# Reshaping a minibinder against TsaE

Target sequence: MCSDLLPAATASVAETIHLGEQIAARLQPGDVVALTGDLGAGKTHLAKGLVRGLGGDPEAVTSPTFVLVTEHATDPPVRHLDLYRLETEHELDSIGLDELLNDPEHVTLVEWPERARDRFPAHTLVLRLSHEGGDQRRIEQAEALPADTP

Starting binder sequence: SYITQSHLFREPSFDEEALKKIRQRLYEHYKSMGLSEEEIQAILNVVRSLNVREEIRVGNVTLTVTVNLIPDKEDPDYSFALIKVRIERHPQ

Structure prediction before any mutation:
Amino acid sequence: MCSDLLPAATASVAETIHLGEQIAARLQPGDVVALTGDLGAGKTHLAKGLVRGLGGDPEAVTSPTFVLVTEHATDPPVRHLDLYRLETEHELDSIGLDELLNDPEHVTLVEWPERARDRFPAHTLVLRLSHEGGDQRRIEQAEALPADTP
Amino acid sequence: SYITQSHLFREPSFDEEALKKIRQRLYEHYKSMGLSEEEIQAILNVVRSLNVREEIRVGNVTLTVTVNLIPDKEDPDYSFALIKVRIERHPQ
């Protein structure tokens, strides 16, 4: 899907947001994007770019550890999930995660996808973000989600 | 246009002390999002009860707040509160 854009290196928040906008141009309703990487690796900034690229307000995208789901009224609509605080299968079931991940009308962005790694559809775009020092980040497409770490 | 944000809390019970902690967390979050004090207090006032849905107009903003209590099917000593906040800003 994004082999001409990734892997990428970015040198600033603005460049990470711009890369998100470029990736967003390739997304269609029903697509799922899983964002993995450590805290501070730029996941939220990439999510801001993805939301902006789909016509949403990037300022409505917040650092997400408290907010479980943010829905943006874009076209296609965007659902941004942050699974950081969910620890059990019961919590995932209580929010209807399978229905959220298989929604044909939304683009779904998921931070901390490791919490639910066995639930993702096969076509999920897995993006791994990592620090490269200072404001530099590396963003690459990964074949699989990493194991959930407590 | 609008946004909707969902928050999930897990507690053995949602007594007044639990709801007060939840309201403090919601206050800090929506303050950081730049909502006005009046908008935030409208949200928090709904989060005094369970299983409610309220629509509140504050100036050119419509807030829809839902507080749903959901049993934890796998652990009967706990329940979830799923709190949804829809924020719709209207042009002036």

The target is the tRNA threonylcarbamoyladenosine biosynthesis protein TsaE, from the Bacteroidota/Chlorobiota group. The 92-residue binder pairs its first strand with the target strand at Leu68–Glu71. Its first helix covers the target's Phe66 loop, while a loop and its fourth strand meet the target helix carrying His90 and Glu91.

All structures and effects on binding here are computed, not measured. Each round changes the baseline, the best design so far.

## Round 1: p.Ser6Tyr + p.His29Phe + p.Met33Gln

Q: Binder Ser6 pairs with target Leu68 and Val69. In the binder's helix, His29 rests on target Phe66 and Val67, and Met33 grazes target Thr62. What does replacing them do?

A: It is predicted to weaken binding. Tyr6 keeps the pairing and hydrogen-bonds to target Glu71, while Phe29 and Gln33 keep the old contacts. Despite gains elsewhere, binder Ile3 leaves target Ala60 and binder Gln5 loses its hydrogen bond to target Thr70, which may contribute.

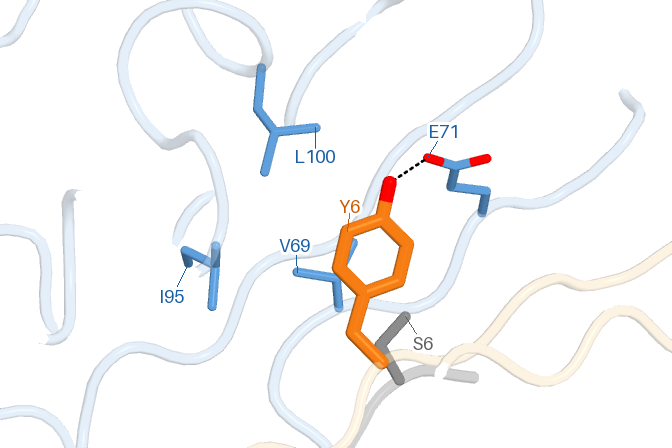
The p.Ser6Tyr change (old side chain gray, new orange) is shown with target Val69, Glu71, Ile95 and Leu100 (blue). The close-ups each come from a single predicted structure, whose polar contacts are dashed; some don't hold up in repeat predictions, and the text doesn't count them.

## Round 2: p.Ser6Tyr + p.Tyr30Phe

Q: Binder Ser6 lies against target Val69, and helix residue Tyr30 has no stable target contact. How does this pair fare?

A: It comes out behind in the prediction. Tyr6 reproduces serine's contacts and Phe30 adds none. Binder Gln5 again loses its hydrogen bond to target Thr70, a possible cost with nothing to offset it.

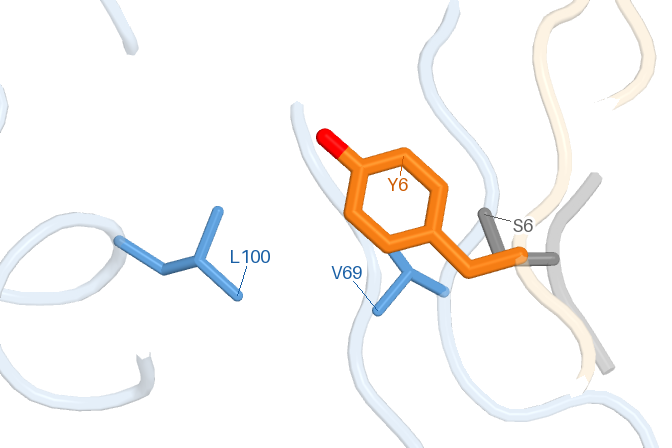
The p.Ser6Tyr change is shown with target Val69 and Leu100.

## Round 3: p.Thr4Val + p.Ser6Tyr

Q: Binder Thr4 pairs with target Glu71 through the backbone, as Ser6 does with target Leu68 and Val69. What follows from changing both?

A: The predicted effect is positive, and both changes enter the baseline. Pairing survives, and Val4, a branched residue suited to strands, also packs on target Glu71. Binder Tyr2 gains contacts with that glutamate, and binder Leu8 reaches target Glu91. Since Tyr6 also appears in both losses, Val4 is the likelier contributor, though it is never tested alone.

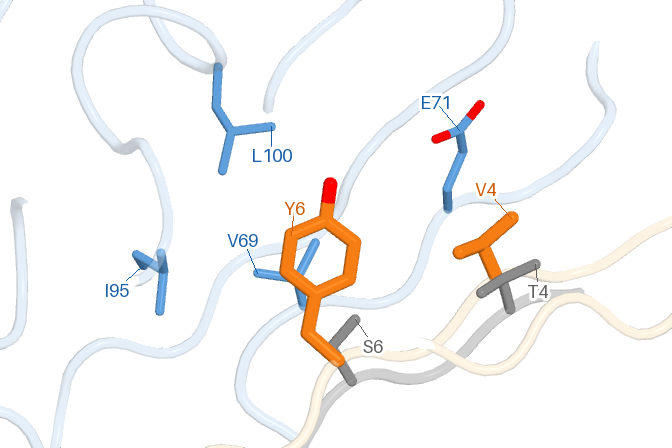
The p.Thr4Val and p.Ser6Tyr changes appear with target Val69, Glu71, Ile95 and Leu100.

## Round 4: p.Arg10Lys + p.Asp72Leu + p.Lys73Arg

Q: Binder Arg10, on the first strand, has no steady partner. In the binder's loop, Asp72 brushes target His90, and Lys73 packs and hydrogen-bonds there. What is the effect?

A: A predicted gain, so all three carry forward. Lys10 forms a salt bridge with target Glu91 and Leu72 packs against it, although Arg73 only skims His90. Binder Leu8 and Phe80 reach target Ile95 and Leu86, respectively. Trading an acid for a greasy side chain near a glutamate plausibly helps, but the changes share the credit.

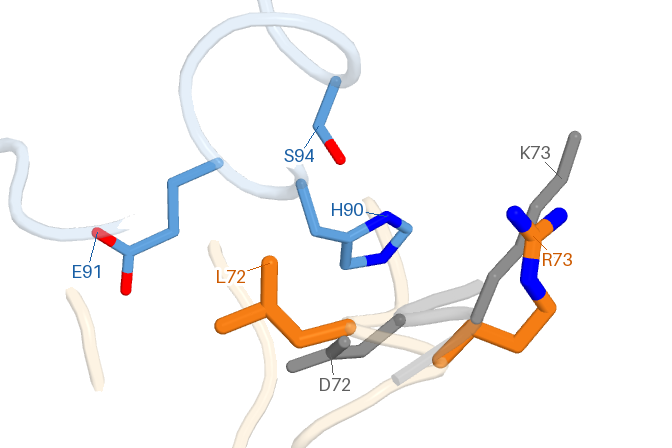
The p.Asp72Leu and p.Lys73Arg changes appear with target His90, Glu91 and Ser94.

## Round 5: p.Ile70Met + p.Leu72Ala

Q: Binder Ile70, on the third strand, grazes target Ser94, and binder Leu72 leans on target Glu91. How do methionine and alanine compare?

A: They are predicted to diminish binding sharply. Met70 remains marginal, and Ala72 appears too short to reach the target. The binder's Lys10 salt bridge and its Phe80 contact with target Leu86 also vanish, suggesting that these contacts support one another.

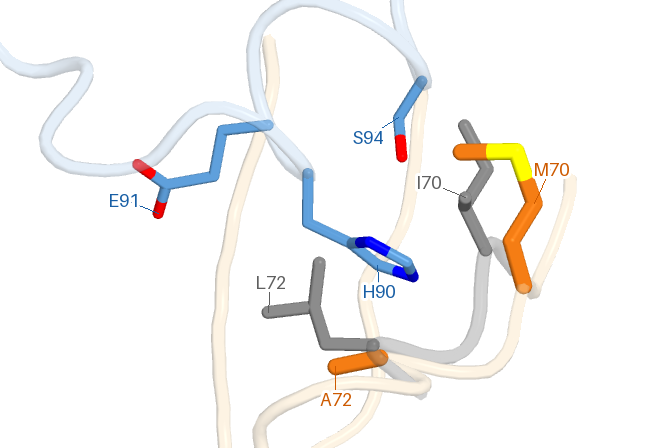
The p.Ile70Met and p.Leu72Ala changes appear with target His90, Glu91 and Ser94.

## Round 6: p.Ile3Thr + p.Lys10Arg + p.Arg73Thr

Q: Binder Ile3 packs on target Thr70, binder Lys10 bridges to target Glu91, and binder Arg73 skims target His90. Where do these changes lead?

A: To a large predicted loss. Thr3 only brushes target Glu71 and His72, Arg10 lacks the salt bridge, and Thr73 has no lasting contact. Binder Leu8, Leu72 and Phe80 also lose packing, so both ends of the interface seem to loosen.

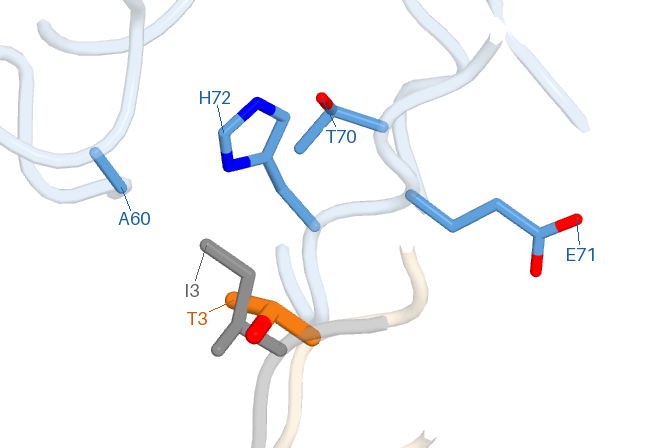
The p.Ile3Thr change is shown with target Ala60, Thr70, Glu71 and His72.

## Round 7: p.Phe9Ile + p.His29Phe

Q: In this baseline, strand residue Phe9 of the binder has no steady contact, while its His29 rests on target Phe66. What happens when both change?

A: The design falls far behind in the prediction. Ile9 picks up target Phe66, and Phe29 shifts to target Val67. Farther away, binder Leu72 leaves target Glu91 and binder Phe80 leaves target Leu86, perhaps because the repacking shifts the whole binder.

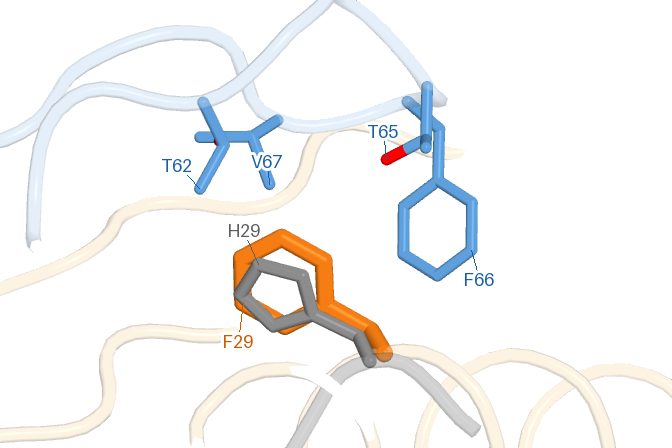
The p.His29Phe change is shown with target Thr62, Thr65, Phe66 and Val67.

## Round 8: p.His7Phe + p.Lys10Arg + p.His29Asn

Q: Binder His7, on the first strand, grazes target Phe66 and Val67. Binder Lys10 pairs with target Glu91, and binder His29 touches Phe66. What do the replacements bring?

A: The predicted effect is negative. Phe7 packs on both loop residues and Asn29 keeps Phe66, but Arg10 bridges to target Glu87 instead. Binder Leu72 and Phe80 lose packing too. The choice of acidic partner may matter more than simply having a salt bridge.

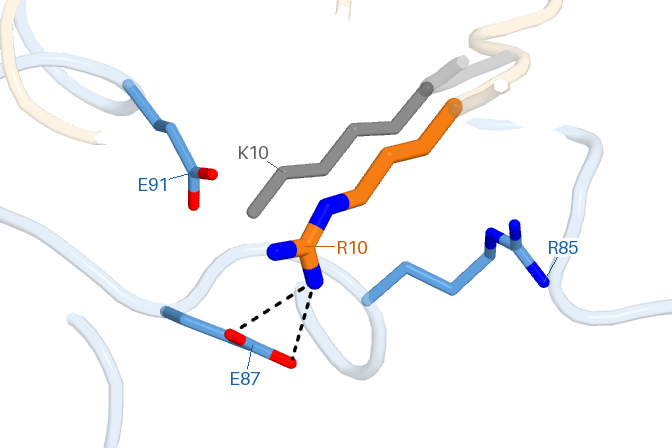
The p.Lys10Arg change is shown with target Arg85, Glu87 and Glu91.

## Round 9: p.Phe9Trp + p.Arg73Lys + p.Phe80Glu

Q: Binder Phe9 lacks a regular partner, binder Arg73 skims target His90, and binder Phe80 covers target Leu86 and Glu91. How does this trio fare?

A: It is predicted to weaken binding greatly. Trp9 just reaches target Phe66, and Lys73 stays peripheral. Glu80 replaces a packed ring with a negative charge beside target Glu91, a likely source of repulsion. Binder Ile3, Leu8 and Leu72 also lose contacts.

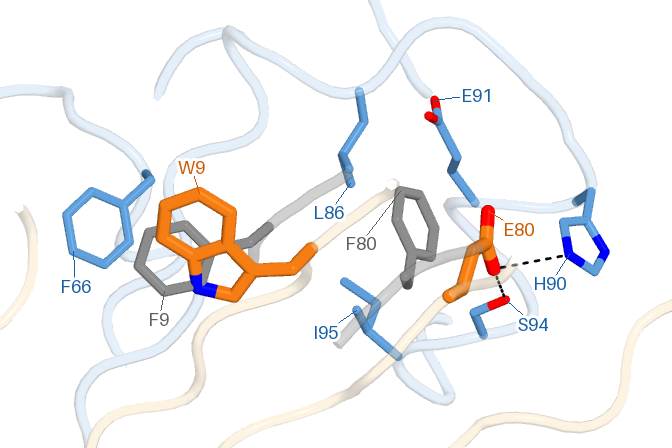
The p.Phe9Trp and p.Phe80Glu changes appear with target Phe66, Leu86, Glu91 and Ile95.

## Round 10: p.His7Lys + p.Lys10Glu + p.Leu82Ala

Q: Binder His7 brushes target Phe66 and Val67, and binder Lys10 pairs with target Glu91. Leu82, on the binder's fourth strand, grazes target Leu68. What results?

A: A large predicted loss, with no reliable placement of the binder. Contacts therefore cannot explain it. Glu10 could repel target Glu91, Lys7 brings charge to a greasy patch, and Ala82 might leave a cavity.

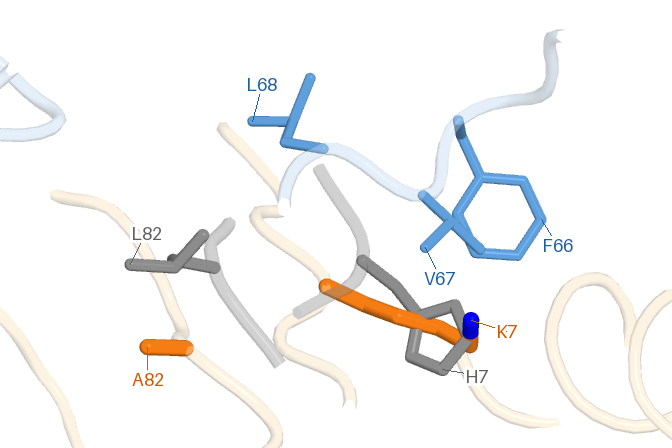
The p.His7Lys and p.Leu82Ala changes appear with target Phe66, Val67 and Leu68.

## Round 11: p.Val4Tyr + p.Arg73Tyr + p.Phe80Arg

Q: Binder Val4 packs on target Glu71, binder Arg73 skims target His90, and binder Phe80 spans target Leu86 and Glu91. What do two tyrosines and an arginine do?

A: They come out far behind in the prediction. Tyr4 keeps only backbone pairing, and Tyr73 remains marginal. Arg80 touches target Glu91 without a salt bridge and gives up Leu86, while binder Ile3, Leu8 and Leu72 lose packing. With either charge appearing in a losing design, position 80 probably prefers hydrophobic bulk.

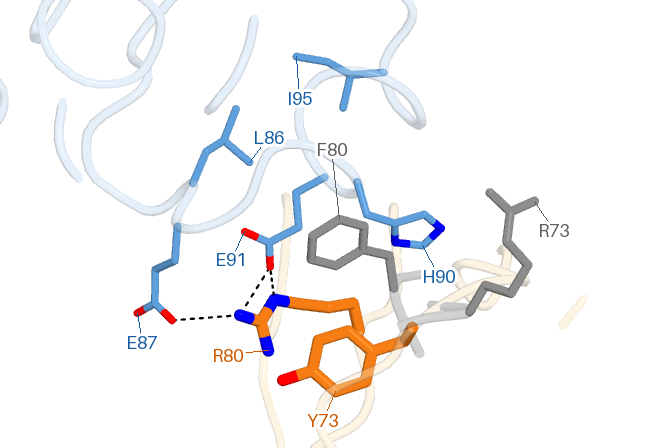
The p.Arg73Tyr and p.Phe80Arg changes appear with target Leu86, His90, Glu91 and Ile95.

## Round 12: p.Gln5Glu + p.Leu26Phe + p.Leu82Glu

Q: Binder Gln5 lies on target Val67 and Thr70. Leu26, in the binder's helix, has no steady contact, and its Leu82 grazes target Leu68. What is the effect?

A: The predicted effect is strongly negative, and the binding pose is too uncertain to read. Two new acids near hydrophobic target residues may be costly to bury, or the changes may disturb the binder's fold.

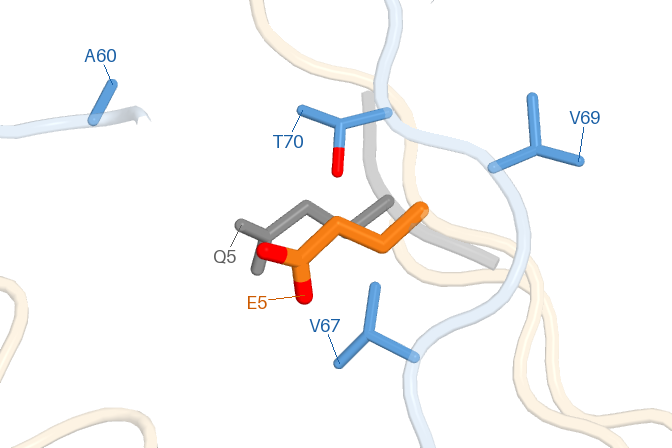
The p.Gln5Glu change is shown with target Ala60, Val67, Val69 and Thr70.

## Round 13: p.His7Phe + p.Arg25Lys + p.His29Phe

Q: Binder His7 grazes target Phe66 and Val67. Helix residues Arg25 and His29 both touch that Phe66, with Arg25 near the like-charged target Arg85. How does this combination fare?

A: It is predicted to boost binding and becomes the baseline. Phe7 packs on target Phe66 and Val67, while Phe29 covers both plus target Thr62 and Pro64. Lys25 keeps Phe66 without the close approach to Arg85. Each phenylalanine has appeared in losing designs, so the benefit may depend on combining them, on easing repulsion, or both.

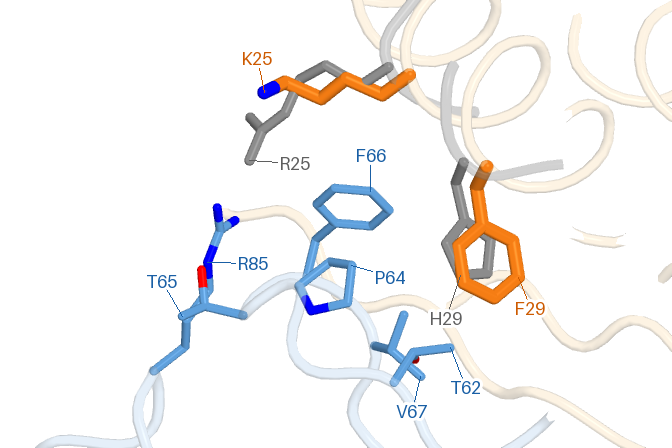
The p.Arg25Lys and p.His29Phe changes appear with target Thr62, Pro64, Phe66, Val67 and Arg85.

## Round 14: p.Tyr2Phe + p.Lys25Val + p.Leu72Ile

Q: Binder Tyr2, at the strand's start, rests on target Ala73. Binder Lys25 touches target Phe66, and binder Leu72 now packs on target His90 and Glu91. What follows?

A: A steep predicted loss. Phe2 and Val25 keep their partners, but Ile72 only brushes target His90 and Ser94. Binder Phe29 loses target Thr62, and binder Phe80 trades target Leu86 for Ser94. Isoleucine's earlier branching may fit this spot poorly.

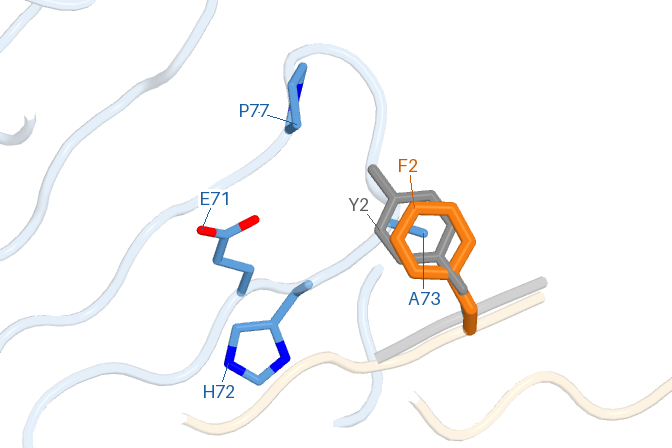
The p.Tyr2Phe change is shown with target Glu71, His72, Ala73 and Pro77.

## Round 15: p.Tyr2Gln + p.Lys10Tyr + p.Lys25Leu

Q: Binder Tyr2, Lys10 and Lys25 meet target Ala73, Glu91 and Phe66, respectively. What happens without the ring and the two charges?

A: Binding is predicted to weaken markedly. Gln2 makes a backbone hydrogen bond with target Ala73, and Leu25 keeps Phe66. Tyr10 merely grazes target Arg85 and Glu91, and binder Ile3, Leu72 and Arg73 lose contacts. The missing salt bridge is a plausible cause.

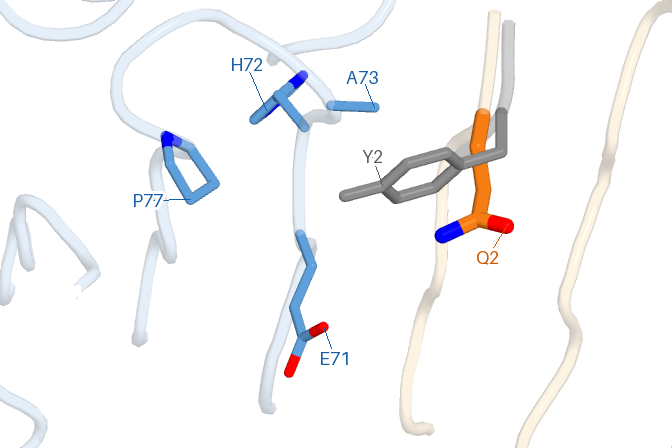
The p.Tyr2Gln change is shown with target Glu71, His72, Ala73 and Pro77.

## Round 16: p.Leu8Gln + p.Leu72Tyr

Q: Binder Leu8 packs on target Leu86 and Ile95, and its backbone hydrogen-bonds to target Phe66 and Arg85. Binder Leu72 covers target His90 and Glu91. How do more polar replacements compare?

A: They fall well behind, with a large predicted loss. Tyr72 keeps both partners. Gln8 retains the Phe66 bond and touches target Leu68, but loses its other contacts. Binder Phe80 also leaves target Leu86 and Ile95, suggesting that a polar amide disrupts this hydrophobic cluster.

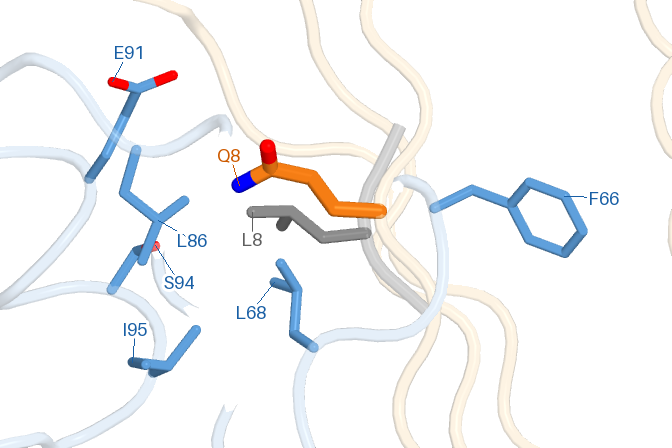
The p.Leu8Gln change is shown with target Phe66, Leu68, Leu86 and Ile95.

## The resulting design

The best design is the baseline from round 13, combining p.Thr4Val + p.Ser6Tyr + p.His7Phe + p.Arg10Lys + p.Arg25Lys + p.His29Phe + p.Asp72Leu + p.Lys73Arg. It comes out far ahead of the start in the prediction, with a confidently modelled interface.

Final sequence: SYIVQYFLFKEPSFDEEALKKIRQKLYEFYKSMGLSEEEIQAILNVVRSLNVREEIRVGNVTLTVTVNLIPLREDPDYSFALIKVRIERHPQ

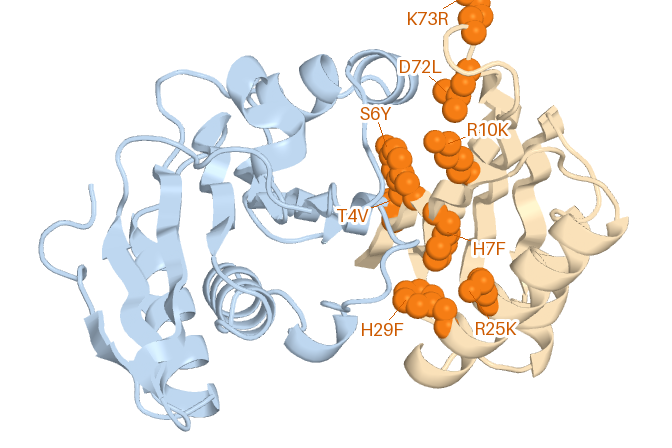
The whole final complex shows the target in pale blue, the binder in pale orange, and side chains differing from the start as orange spheres.

## What this target wants

The predictions favor a binder strand paired along target Phe66–Glu71 through positions 4, 6 and 8, with compact valine at 4. Around target Phe66 and Val67, they favor phenylalanines at binder positions 7 and 29, together with lysine at 25.

On the other flank, they favor hydrophobic binder Leu8 and Phe80 against target Leu86 and Ile95, binder Leu72 against target His90 and Glu91, and binder Lys10 bridging to that glutamate. Packing in this region slips in many losing designs, even after distant changes.

Because changes always come in groups, these preferences are inferences. The predictions argue against acids near target Glu91, polar or charged replacements at binder positions 8, 80 and 82, and assuming that near matches, such as arginine at 10 or isoleucine at 72, preserve the contacts.